Side-chain replacements in a minibinder for UPF0235 protein CM15mP3_10440

The target is UPF0235 protein CM15mP3_10440 from Candidatus Poseidoniales.

Target sequence: MEFYDCLQNTLSGAILIAVHVTPGAKHSGILGYDRWTKNLRIAVRAQAEGGKANNAVIHVLAELLNVAKSNLEITAGQRTRSKKIMISDCDIQLIKKALDRILS

Starting binder sequence: SFERHYRLVSVRVGVENGVPTLFVRYERRKRGRWEPRRIVRPDAFEVLEFVEALRKGRAFELFRDLVYDAEGDFDDQ

Folding the sequences together gives this model.
Amino acid sequence: MEFYDCLQNTLSGAILIAVHVTPGAKHSGILGYDRWTKNLRIAVRAQAEGGKANNAVIHVLAELLNVAKSNLEITAGQRTRSKKIMISDCDIQLIKKALDRILS
Amino acid sequence: SFERHYRLVSVRVGVENGVPTLFVRYERRKRGRWEPRRIVRPDAFEVLEFVEALRKGRAFELFRDLVYDAEGDFDDQ
């Protein structure tokens, strides 16, 4: 599936997921996959202020992927809309199955 | 606040290399001077965001978010 390209294995065994965040949306969730940037497009209801949008992205992603919030960490793009989020202690095949349910 | 440091000049929608694109012009205040700044966003999702923001009368909020994003200040305000 082309949208698996938002995922990257790391040497430590953690998974990086590339996302692009739209703040202040009416509804939270996945807007789609952008084949050009290879990002998941995520909408959050929170405004982009005081770390609120970043926190909301972690909550939304945890629910969508069925992973614990404590296993998610923004590792790049803390202060931009495009981000890399590290997923610890999770099998990439489970993440791929979650993406299949959301995007297929 | 945003208006102390930034001033929007224009936003237009176009196509660049086959991709719907936002072209944003703004000015940044630095040492008492306004210097011109430009953002080119070849991103169909962001063009759709802009259209929706216009329909809802929220275009300024989107422009502000785009400027903060370009300046590395997203979610920091």

All structures and binding outcomes here are computed predictions, and none has been measured.

Trial 1. What happens with F74D, in the loop near the binder's C-terminus? Result: computed binding goes down from the starting design, which remains the running best. The binder's F74 lies against target P23, A48, A53, R79, T80 and R81, and its backbone hydrogen-bonds with that of R79. With aspartate, the model cannot place the binder reliably. A short, charged side chain probably cannot cover the nonpolar surface that the ring does.

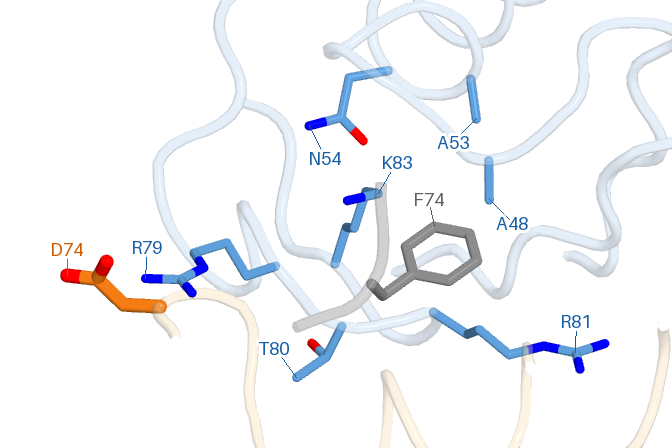
F74D laid onto the earlier pose near target A48, A53 and R79 to R81, with the old side chain gray, the new one orange and target residues blue. Throughout, dashed lines are the polar contacts of just the one model drawn; the text counts only contacts that most of the models share.

Trial 2. How does K56R fare, in the binder's first helix? Result: it comes out ahead in the prediction and becomes the running best. The lysine has no lasting contact with the target, whereas arginine hydrogen-bonds to the backbone of target G24 and rests against K26. The charge is unchanged, so the gain plausibly comes from arginine's longer reach and broader hydrogen-bonding tip.

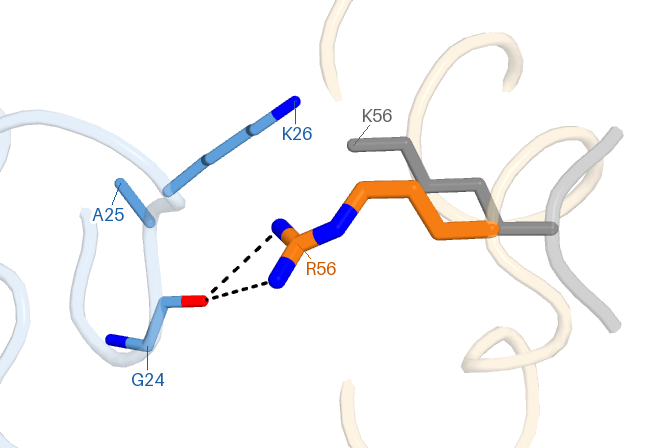
K56R beside target G24, A25 and K26.

Trial 3. What does F74D do now that the binder carries R56? Result: the variant is far less likely to bind than the running best, by the model. The ring's contacts are again given up, and no dependable pose emerges. The added contact at target G24 evidently cannot make up for them.

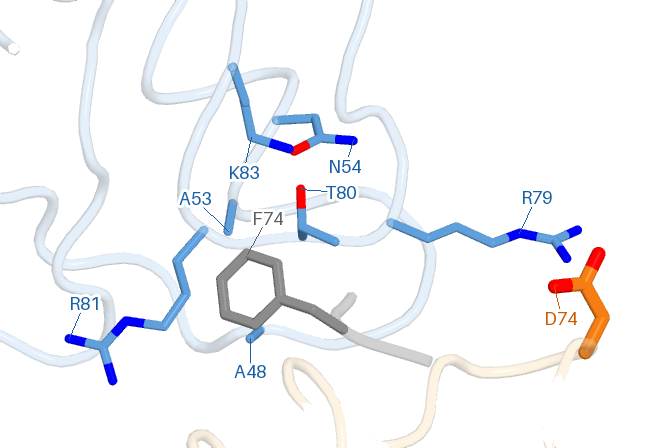
F74D overlaid on the earlier pose, with target A48, A53, N54, R79 to R81 and K83.

Trial 4. What about D75P, next along the binder's loop? Result: computed binding falls steeply. D75 nestles against target A48, G51 and A53, and hydrogen-bonds to the backbone from E49 through N54, where a loop runs into a helix. Aspartate is well suited to the exposed NH groups at the start of a helix. Proline has neither a carboxylate nor a backbone NH, and it restricts the loop's shape, any of which could explain why the binder's placement becomes uncertain.

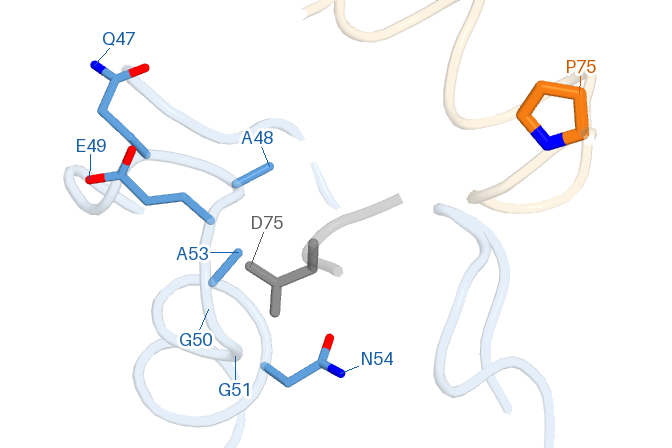
D75P laid onto the earlier pose, with target Q47 to G51, A53 and N54.

Trial 5. How does the binder's second helix respond to D69W? Result: the variant comes out far behind in the prediction. D69 sits against target R81 and hydrogen-bonds to its backbone. Tryptophan is much bulkier and cannot accept that bond as a carboxylate does, which may be why the model finds no convincing complex.

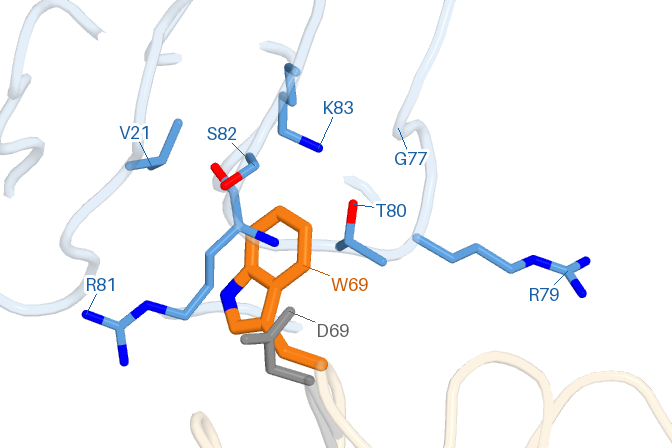
D69W overlaid on the earlier pose, with target V21, G77 and R79 to K83.

Trial 6. What does F74E do to the binder? Result: by the model, it is much less likely to bind. Glutamate reaches farther than aspartate, yet the pose is just as unresolved. Although target R79 and R81 are positively charged, neither acid substitutes for the ring, suggesting that F74 uses the nonpolar parts of those arginines along with P23 and the alanines.

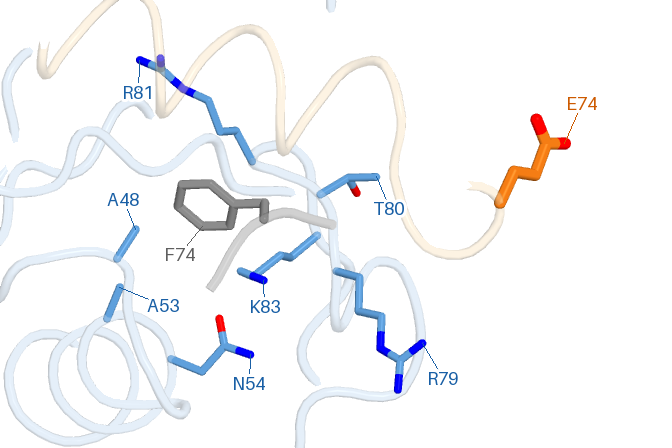
F74E laid onto the earlier pose, with target A48, A53, N54, R79 to R81 and K83.

Trial 7. And F45L, in the binder's first helix? Result: computed binding drops sharply. F45 lies across target strand residues L31, G32, Y33, D34 and R41. Leucine keeps the hydrophobic character, but the model no longer settles on a pose. Glycine leaves a strand's backbone exposed, and a flat ring probably covers such a surface better than a smaller, branched side chain.

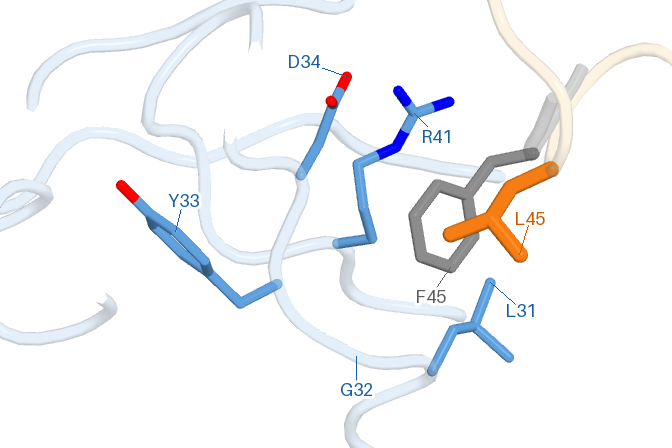
F45L overlaid on the earlier pose, with target L31 to D34 and R41.

Trial 8. What follows from D69E, which lengthens a binder side chain by one carbon? Result: the design lands far behind the running best in the prediction. The charge is preserved, but the complex cannot be modelled with confidence. Taken with D69W, this suggests that the hydrogen bond to the backbone of target R81 needs a short acceptor at just the right distance.

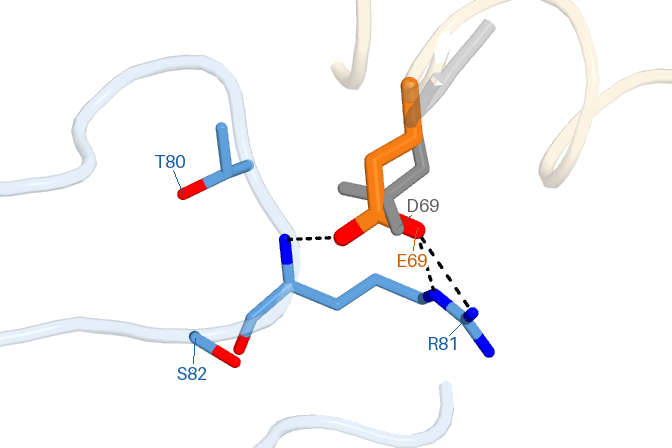
D69E near target T80, R81 and S82.

Trial 9. How does the binder do with D75S? Result: it is far less likely to bind, by the model, and its position on the target is left in doubt. Serine restores the backbone NH that proline lacks and can hydrogen-bond through its hydroxyl. Proline's rigidity is therefore unlikely to be the whole story, and the carboxylate's hold on the backbone around target G51 to N54 seems to matter.

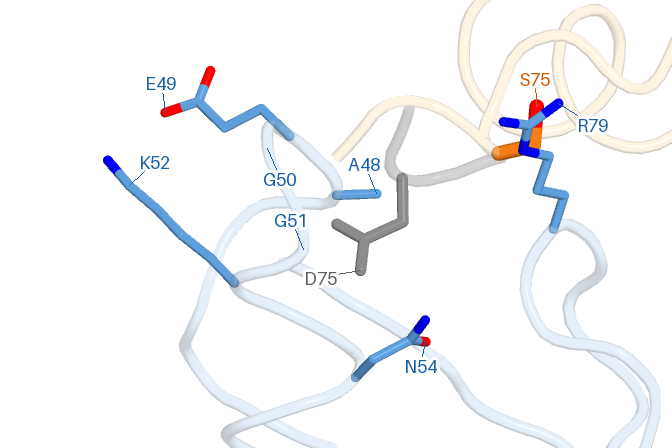
D75S laid onto the earlier pose, with target A48 to K52, N54 and R79.

Trial 10. What comes of V19S, on the binder's second strand? Result: computed binding is about level, and the running best, still carrying only K56R, is kept. In that design valine merely grazes target W36, and serine makes no persistent contact. So light a touch appears to contribute little.

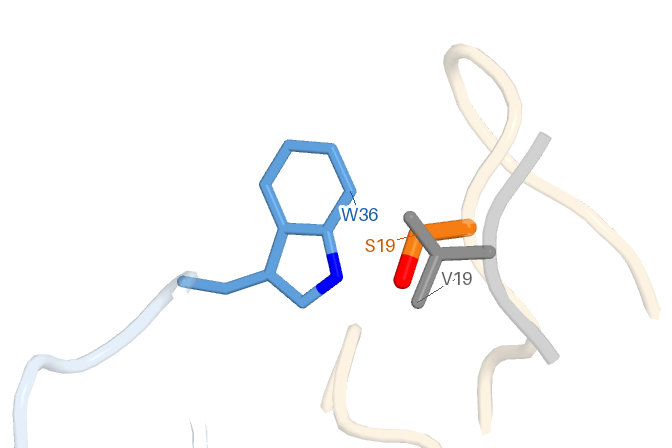
V19S with target W36.

Trial 11. What about L66D, in the binder's second helix? Result: computed binding goes down a long way, with no trustworthy pose. L66 only brushes target R81, so its contacts do not explain a loss this large. Leucine may support the binder's own fold, or aspartate may disturb the helix that also carries D69.

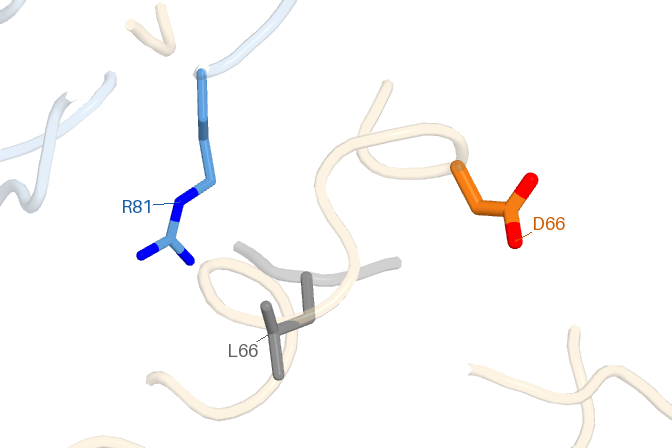
L66D overlaid on the earlier pose beside target R81.

Trial 12. Where does F45R leave the binder? Result: far behind in the prediction. The ring's contact with target L31 to D34 is removed, and the model cannot dock the variant reliably. Arginine might pair with target D34, but it also brings positive charge near target R41. Since uncharged leucine also fares poorly, loss of the ring is the simpler explanation.

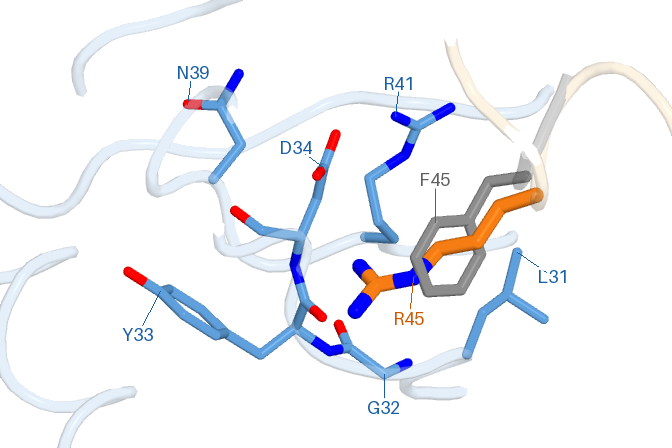
F45R laid onto the earlier pose, with target L31 to D34, N39 and R41.

Trial 13. What is the effect of E16R, a charge reversal on the binder's first strand? Result: the design is more likely to bind, by the model, and takes over as the running best, with K56R retained. Neither side chain keeps any contact with the target. Elsewhere, binder E46 loses its hydrogen bond and packing with target H20. The contacts do not account for the gain, which may be an indirect effect of charge or conformation.

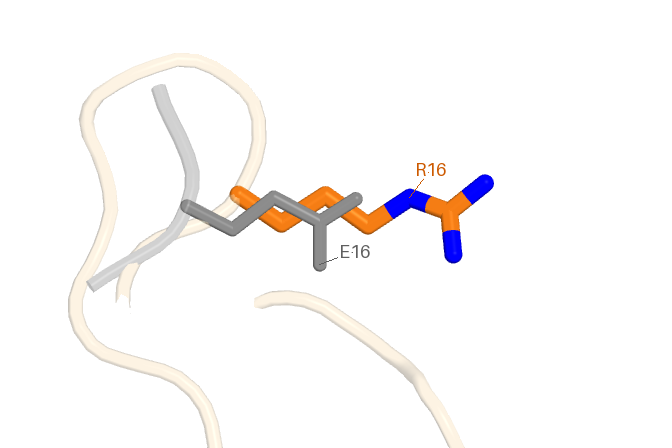
E16R, with no target residue close enough to be drawn.

Trial 14. How does E46L fare, in the binder's first helix? Result: computed binding rises greatly, and this design, which also holds K56R and E16R, is the new running best. The glutamate, already parted from target H20, only skims target R41, while leucine lightly touches both R41 and R81. Binder E49 also loses its hydrogen bond to target T22. These small shifts hardly explain so large a gain. Perhaps leucine steadies the helix, or spares the interface a charge with no close partner.

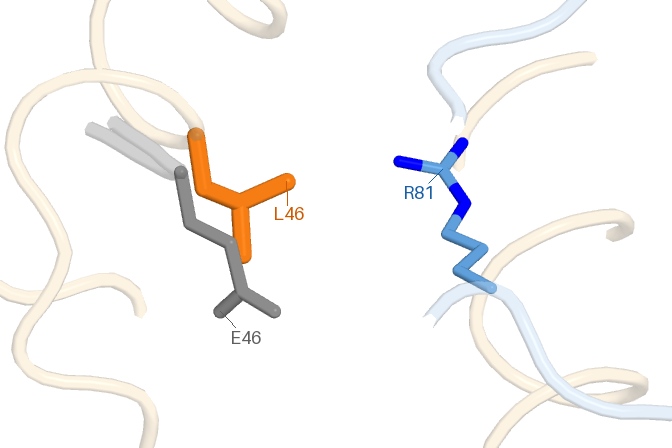
E46L beside target R81.

Trial 15. What does D75H do in this version of the binder? Result: it comes out far behind in the prediction. D75 still fits against target A48, G51, A53 and N54 and bonds to the surrounding backbone, whereas histidine yields no reliable pose. Histidine is polar, but it is bulkier and, like proline and serine, lacks the carboxylate that this site appears to need.

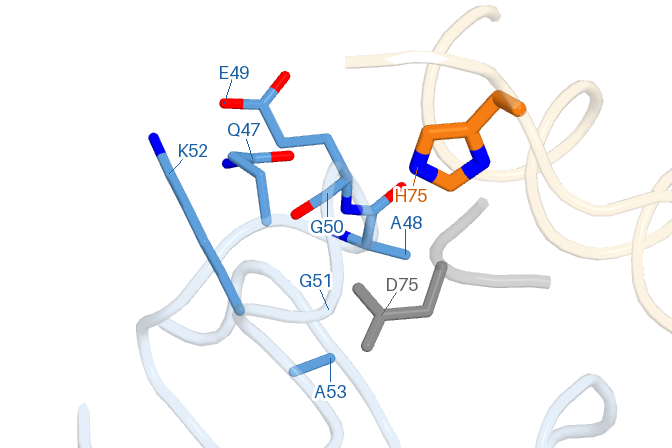
D75H overlaid on the earlier pose, with target Q47 to A53.

Trial 16. How does F45R behave with binder L46 beside it? Result: once more, computed binding plunges, and the running best stands. F45 still covers target L31 to D34 and R41, and with arginine the pose is again uncertain. The gains made elsewhere do not seem to lessen the dependence on this ring.

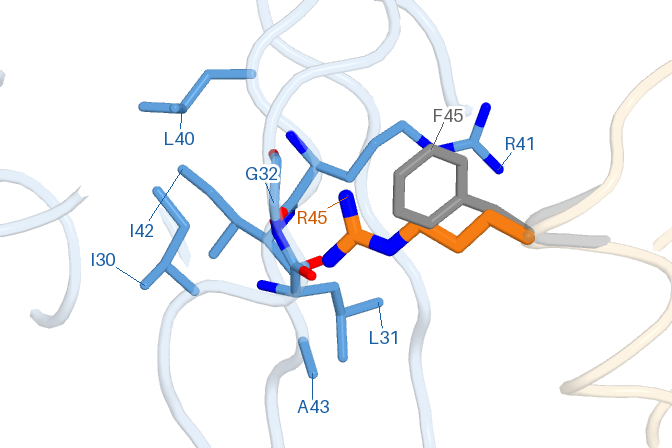
F45R laid onto the earlier pose, with target I30 to G32 and L40 to A43.

The overall best design carries K56R, E16R and E46L. It comes out far ahead of the starting design in the prediction, and its interface is modelled with confidence.

Final binder sequence: SFERHYRLVSVRVGVRNGVPTLFVRYERRKRGRWEPRRIVRPDAFLVLEFVEALRRGRAFELFRDLVYDAEGDFDDQ

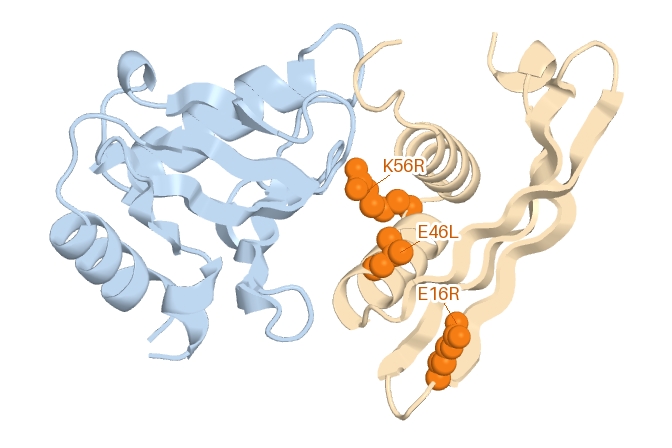
The whole final complex, with the target pale blue, the binder pale orange and the side chains that differ from the start as orange spheres.

What, then, does this target want from a binder? The predictions favor two aromatic anchors: binder F45 across the target's strand surface at L31 to D34 and R41, and binder F74 among target P23, A48, A53 and R79 to R81. They also favor two short acidic side chains that bond to target backbone, binder D75 at the turn from E49 into the helix and binder D69 at R81.

Around these, the modelled interface has salt bridges from binder D43 to target R41, binder E49 to target R81, and binder D73 and D76 to target R79, though no trial tests them directly. Arginine is favored at binder position 56, where it reaches the backbone of target G24. Leucine at 46 and arginine at 16 are favored for less clear reasons, and position 19 tolerates serine.

The predictions argue against an acid at binder position 74, leucine or arginine at 45, and proline, serine or histidine at 75. They also disfavor tryptophan or even glutamate at 69, and aspartate at 66 despite that position's slight contact. Here the computed gains come from leaving the anchors intact and changing residues that have little or no hold on the target.